Client: The target is a carrier domain-containing protein from Myxococcota: MDRTKLLVFFHAEASEIAERDLGHATEDTLIADLGLDSLSVLELVGSLERELALELPTEALDGVETIGQLFDVIEARAPHARAS

The starting antibody Fv, numbered sequentially along each chain, is: VH: DVQLQESGPSLVKPSQTLSLTCSVTGDSVTNGKWSWIRKFPGNRLEYMGYVDSDGSTRYNPSLKSRISITRDTSKNQYYLDLNSVTTEDTATYYCANLRRDYWGQGTLVTVSA VL: DIVLTQSPATLSVTPGNSVSLSCRASQSVGHSLHWYQQKSHESPRLLIKYALIQDSGIPSRFSGSGSGTDFTLSINSVETEDFGMYFCQQRYGGKQTFGGGTKLEIK

Backbone model:
């Protein structure tokens, strides 16, 4: 999944979890500015793990503040990004 | 394996309450949103409502005065009660968790005198 | 309520040909638009989520496009197992509605 589709998935999934319009978001958007409570954030992370077939443990997310930073972590951990 | 199974009467008389049970195996009814959806003759689908992980509910406004969705976490079941039914409530009823794409097989309920 | 209008109501196609199914929303739903297939005597099956993304295990001949109010499900080289009903669903703002469906049938 390229980063454009990943942003669509992230934003729409977060909006559905929160059951509200989250407004415009880009990779520069702070995740905290989405206004999700702790349970919604855990659900969103779980959804990403299932969709992308990868693990995002708490320590891998240390220092992540923006959507783009999260996607950097995801790309570093993607299973099919492993060397052939 | 997650399985959802609807059960209840196949025939209900007008003015009565339609009561259905969804039995869930392989996941907990405390995990996420558990919904009821119905399909009318002519293939129109209608979302009815859900019960959430904390026990809160949200209903389709067109049904709000007649619908109740409840759960029993010890039995891992959730329920639909639809009051004051008419023949227009004849449909196949599905229990579902839409976010996880879990569906029961559906149960036809006919409302007839 | 957000109304989803699907067209055409019935689409007849010879296997091997490609088709497009339309879903139009009465107001913007962003990308919160999902496509389901339902064959006779089966439960609905998710095909495309968030307008664009194939669900796991869905054949590559199914694809989705659009955002906002106009959405398309495309089926390249229709196969005999593809005949049945197709529904769009929106989940914008926590309200959920389905379109009226398109019946895909053999010609």
């Amino acid at each position: 999944m390229d980063r454009t589709k990943l942003l669509v998935f992230f934003h729409a999934e977060a909006s559905e979890i929160a059951e509200r319009d989250l407004g415009h978001a880009t990779e520069d958007t702070l995740i905290a500015d989405l206004g999700l409570d702790s349970l919604s954030v855990l659900e969103l992370v779980g959804s990403l793990e299932r969709e992308l077939a990868l693990e995002l443990p708490t320590e891998a997310l240390d220092g992540v503040e923006t959507i783009g930073q999260l996607f950097d972590v995801i790309e570093a951990r993607a299973p099919h990004a492993r060397a052939s | 394996d997650v399985q959802l199974q609807e059960s209840g009467p196949s025939l209900v008389k007008p003015s009565q309450t339609l009561s259905l049970t969804c039995s869930v195996t392989g996941d907990s009814v405390t995990n996420g949103k558990w919904s009821w959806i119905r399909k009318f003759p002519g293939n129109r689908l209608e979302y009815m409502g859900y019960v959430d992980s904390d026990g809160s509910t949200r209903y389709n406004p067109s049904l709000k005065s007649r619908i109740s969705i409840t759960r029993d976490t010890s039995k891992n079941q959730y329920y639909l009660d639809l009051n004051s039914v008419t023949t227009e409530d004849t449909a196949t009823y599905y229990c579902a968790n839409l976010r996880r794409d879990y569906w029961g097989q559906g149960t036809l309920v006919t409302v007839s005198a | 309520d957000i109304v989803l209008t699907q067209s055409p109501a019935t689409l007849s196609v010879t296997p091997g040909n490609s088709v497009s199914l339309s879903c139009r929303a009465s107001q913007s739903v962003g990308h919160s638009l999902h496509w389901y297939q339902q064959k006779s005597h089966e439960s609905p099956r998710l095909l495309i989520k968030y307008a664009l993304i194939q669900d796991s295990g869905i054949p590559s001949r199914f694809s989705g496009s659009g955002s906002g109010t106009d959405f398309t499900l495309s089926i390249n080289s229709v196969e005999t197992e593809d005949f049945g009903m197709y529904f769009c669903q929106q989940r914008y703002g926590g309200k959920q509605t389905f379109g009226g469906g398109t019946k895909l049938e053999i010609k």

All structures and outcomes here are unverified predictions from a structural model.

Consider VL I53R, in CDR-L2. Does it raise, lower or preserve binding?

Consultant: It is predicted to lower it sharply. I53 rests against target M1 and F9, and with arginine the model finds no reliable placement for the antibody. A charged side chain probably suits this nonpolar patch poorly.

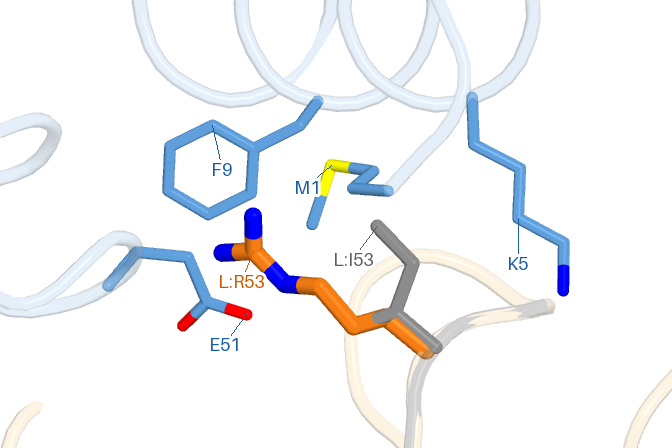
VL I53R, overlaid on the earlier pose near target M1, K5, F9 and E51, with the old side chain gray, the new one orange and target residues blue. Only one of the repeated predictions is pictured each time, with dashes for its possible hydrogen bonds; the text goes by what most predictions agree on, which may be fewer bonds.

Client: Would you call VL I53V beneficial, detrimental or neutral?

Consultant: Detrimental, by prediction. Valine is nonpolar but shorter, losing target F9 and only grazing M1 and E51. The position seems to need reach as well as hydrophobicity.

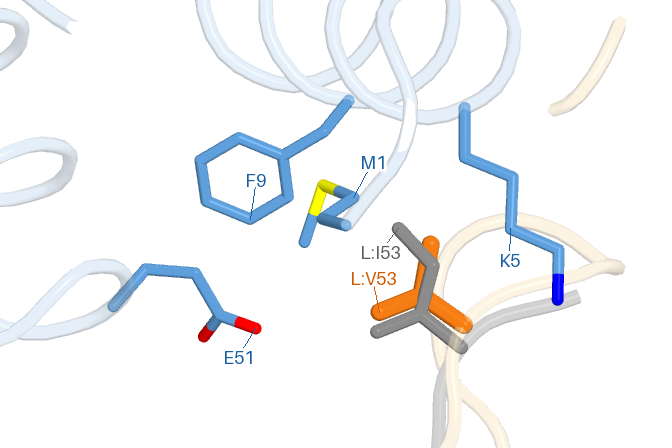
VL I53V beside target M1, K5, F9 and E51.

Client: What does VH Y50N, in CDR-H2, do to binding?

Consultant: It strengthens predicted binding and becomes the best design so far. Tyrosine lies against target loop residue E19 and hydrogen-bonds to it, whereas asparagine only brushes it. However, VH K33 gains a hydrogen bond to the backbone of target I17. The smaller residue may let the antibody settle differently, enough to outweigh VL S32 losing its packing against target E16 and VH D52 nearing the similarly charged target E19 and E43.

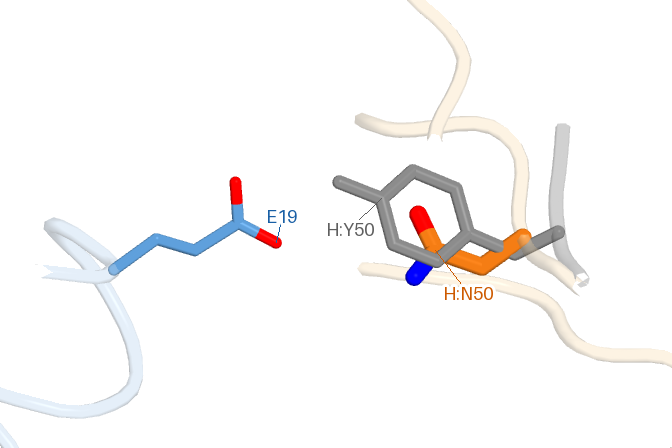
VH Y50N beside target E19.

Client: Relative to that design, is VH G32W, in CDR-H1, tighter or looser?

Consultant: Looser, in the model. Glycine scarcely reaches target E43, while tryptophan lies against both E43 and R50. But VH K33 loses its backbone hydrogen bond, so the added bulk may displace this neighbour.

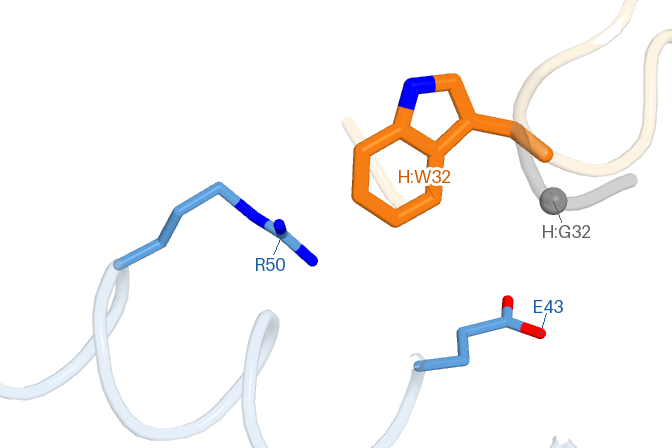
VH G32W beside target E43 and R50.

Client: Does VH K33N make the antibody bind better?

Consultant: No, it is expected to bind worse. Lysine reaches the target's I17 backbone and lies along E19. Asparagine, shorter and uncharged, loses that bond and hardly meets E19. The salt bridge from VH R99 to target E13 also disappears.

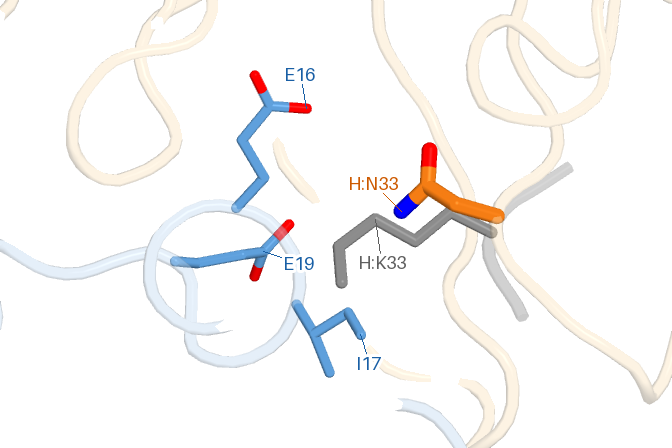
VH K33N beside target E16, I17 and E19.

Client: Does VL H34F, in CDR-L1, weaken or strengthen the association?

Consultant: The prediction is that it weakens it. Histidine hydrogen-bonds to E16 on the target's helix, which phenylalanine cannot do. VH K33 also loses its backbone bond, and new salt bridges, from K33 to target E19 and VH R99 to E16, apparently fail to compensate.

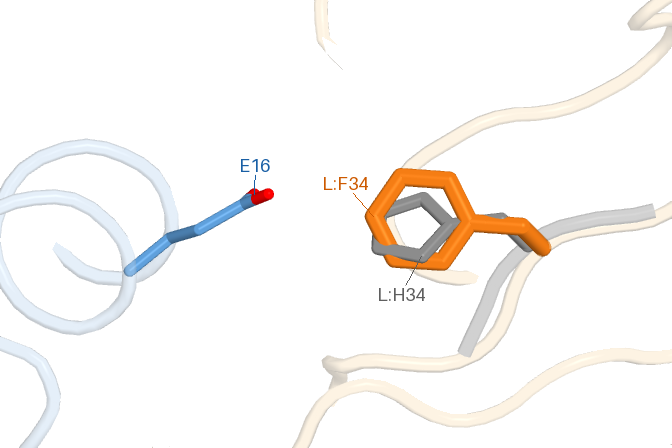
VL H34F beside target E16.

Client: Consider VH R100P, in CDR-H3. Does binding rise, fall or hold?

Consultant: Predicted binding falls steeply. Arginine lies against target R50 despite their shared positive charge, and proline keeps contact without that repulsion. VL Y50 loses its hydrogen bond to target E16, although VH K33 and R99 gain salt bridges. These contacts don't explain so large a drop; proline may distort the loop.

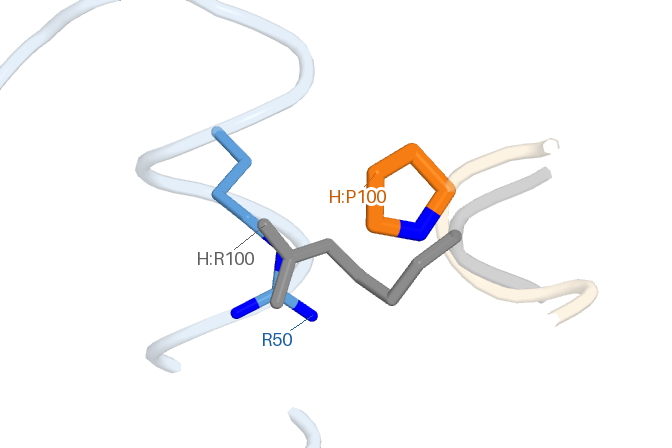
VH R100P beside target R50.

Client: Which label fits VL Q54L, in CDR-L2: beneficial, detrimental or neutral?

Consultant: Detrimental, the model suggests. Neither side chain has lasting contact with the target. Elsewhere, VH K33 trades its backbone bond for a salt bridge to target E19, and VH R58 stops lying against E19. The contacts don't show how this edit causes those shifts.

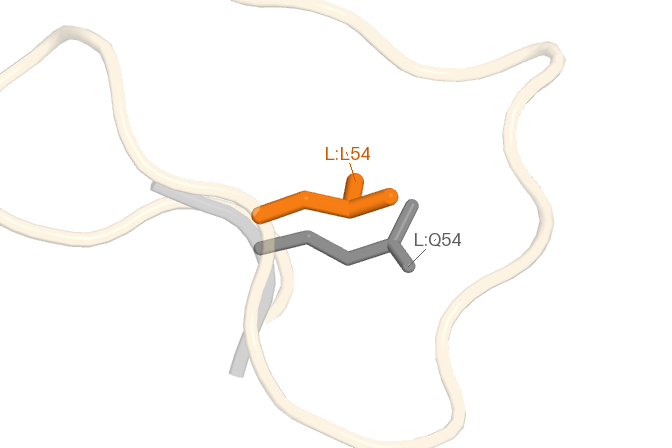
VL Q54L, with no target residue close enough to draw.

Client: What does VH R58S, in CDR-H2, do to binding?

Consultant: It weakens computed binding. Arginine lies along target E19 and forms a salt bridge with it, while serine falls short of the target. VH K33 bridges to E19 instead but gives up its backbone bond, apparently a poor exchange.

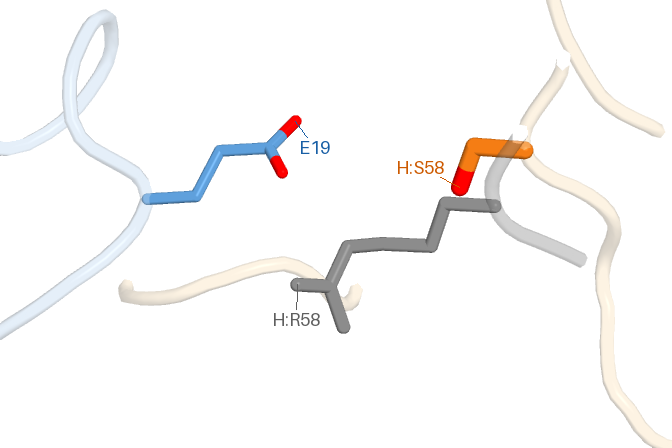
VH R58S beside target E19.

Client: Is VH G32Y tighter or looser than the best design so far?

Consultant: Looser, by prediction. Tyrosine presses against target E43, which glycine only skims, but VH K33 again loses its backbone bond. Both aromatics carry the same cost, suggesting there is little room here.

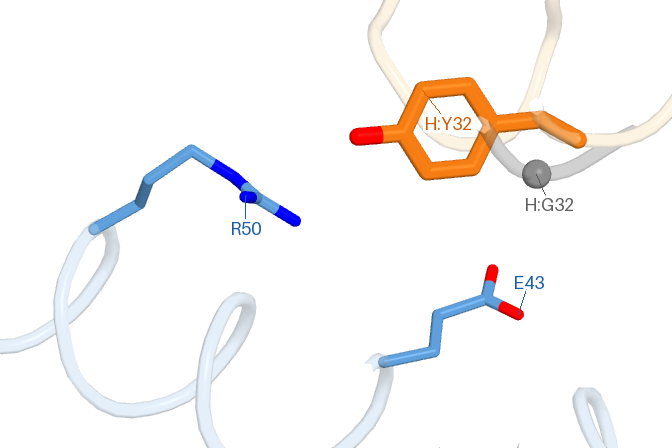
VH G32Y beside target E43 and R50.

Client: Does VL K49G + R91Y improve binding?

Consultant: No, predicted binding is far worse. K49, in the framework, forms a salt bridge with target E51, and R91, in CDR-L3, forms one with target E16. With both charges removed, no dependable pose emerges. Charge pairing probably matters, but the two edits' effects cannot be separated.

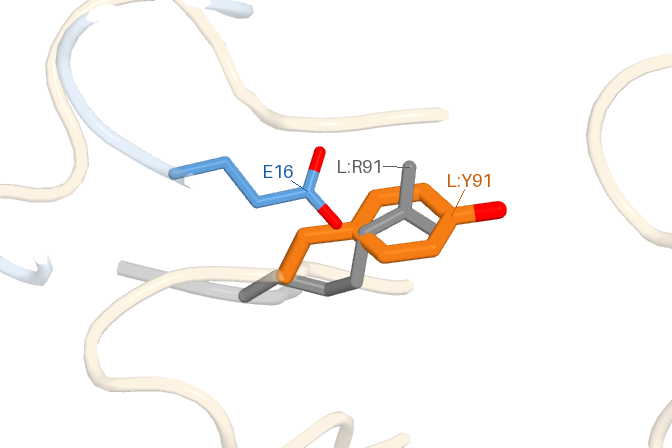
VL R91Y beside target E16.

Client: Does VL G30K, in CDR-L1, weaken or strengthen the association?

Consultant: It is predicted to strengthen it, and joins VH Y50N in the best design so far. Glycine makes no sustained contact, while lysine reaches target loop residue D21 and forms a salt bridge. The gain probably comes from adding this charge pair while leaving the other contacts intact.

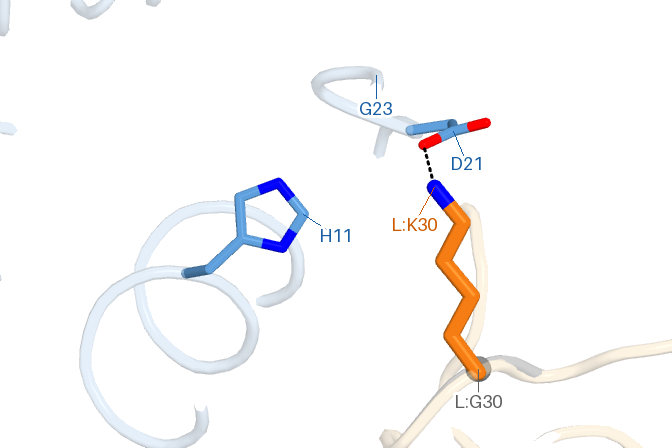
VL G30K beside target H11, D21 and G23.

Client: Consider VL Y50F + Y92K. Does it raise, lower or preserve binding?

Consultant: It lowers it, in the model. Phenylalanine still covers target F9, A12, E13 and E16, but without tyrosine's hydroxyl it loses the hydrogen bonds to those glutamates. Y92, in CDR-L3, rests on target D21 and hydrogen-bonds to it, while lysine hardly reaches it despite the favorable charge. Either edit, or both, could be responsible.

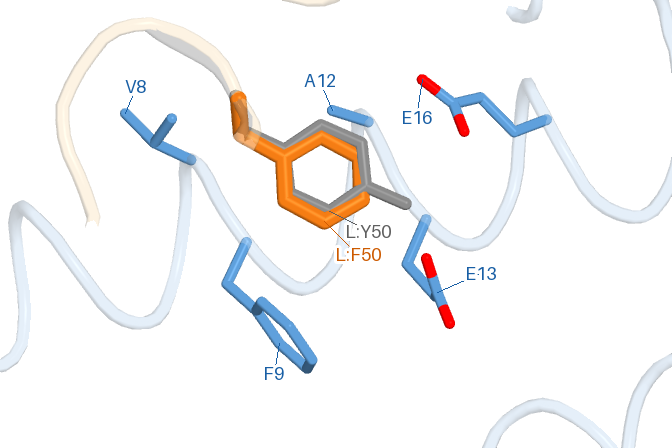
VL Y50F beside target V8, F9, A12, E13 and E16.

Client: Is VL L52P, in CDR-L2, beneficial, detrimental or neutral?

Consultant: It is expected to be detrimental. Leucine nestles against target V8, whereas proline makes no steady contact, and neighbouring VL I53 loses target M1. Lost nonpolar packing, perhaps with a change in loop shape, seems to outweigh the contacts that VH gains.

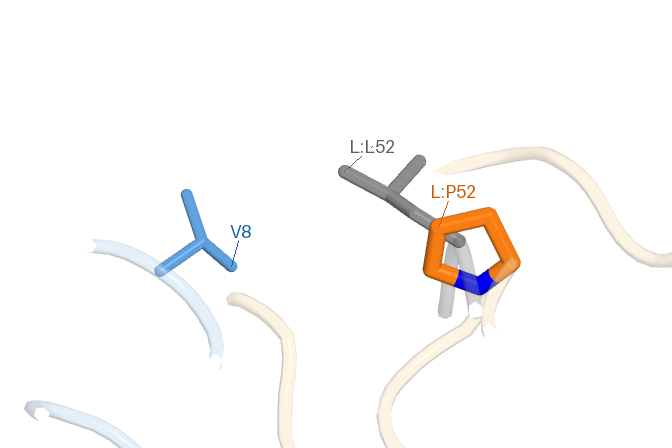
VL L52P beside target V8.

Client: What does VH R99M + VL S32Q do to binding?

Consultant: It strengthens predicted binding, and both edits are kept. Arginine forms salt bridges with target E13 and E43 and touches I17; methionine gives up the bridges and lies along E13, E16 and I17. Glutamine replaces serine's hydrogen bond to E16 with packing. Meanwhile, VH S53 gains a hydrogen bond to target E43, VH R58 gains one to the target's E19 backbone, and VH K33 settles against I17. A closer fit may outweigh the lost charge pairs, though neither edit can be credited alone.

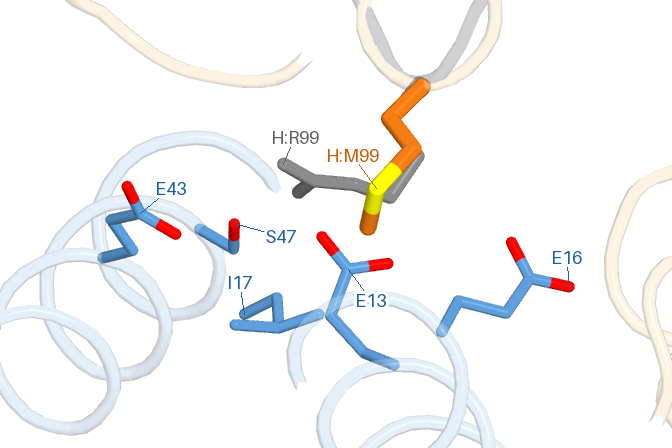
VH R99M beside target E13, E16, I17, E43 and S47.

Client: Which design is best overall?

Consultant: That last one, carrying VH Y50N + R99M and VL G30K + S32Q. It is predicted to bind far better than the start, with a confidently modelled interface in which VH N50 now hydrogen-bonds to target E19.

Its sequence is: VH: DVQLQESGPSLVKPSQTLSLTCSVTGDSVTNGKWSWIRKFPGNRLEYMGNVDSDGSTRYNPSLKSRISITRDTSKNQYYLDLNSVTTEDTATYYCANLMRDYWGQGTLVTVSA VL: DIVLTQSPATLSVTPGNSVSLSCRASQSVKHQLHWYQQKSHESPRLLIKYALIQDSGIPSRFSGSGSGTDFTLSINSVETEDFGMYFCQQRYGGKQTFGGGTKLEIK

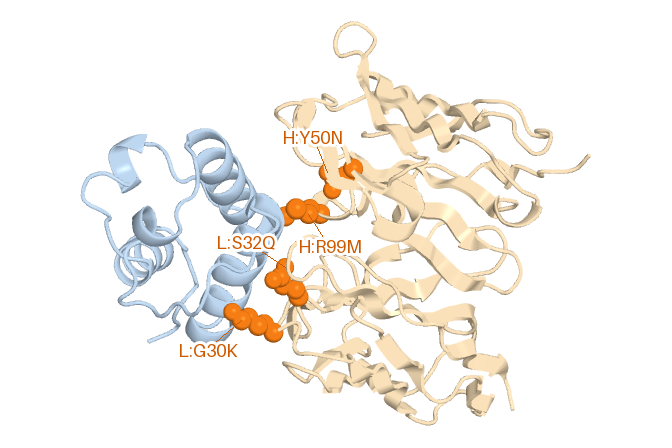
The final complex, with the target pale blue, the binder pale orange and side chains that differ from the start as orange spheres.

Client: What does this target want from a binder?

Consultant: The predictions favor long, positive side chains that reach its acidic residues: VL K30 for target D21, VH R58 for E19 and, less separably, VL K49 and R91 for E51 and E16. They also favor hydrogen-bond donors, with VL H34 and probably Y50 meeting target E16, VL Y92 meeting D21, and VH K33 meeting the I17 backbone. The target's nonpolar M1, V8 and F9 suit the full-length aliphatic side chains of VL L52 and I53.

More charge or bulk is not always preferred. Asparagine beats tyrosine at VH 50, and methionine at VH 99, paired with glutamine at VL 32, beats the original arginine and serine.

The predictions argue against aromatics at VH 32, proline at VH 100 or VL 52, leucine at VL 54, arginine or valine at VL 53, and shortening VH K33 or R58.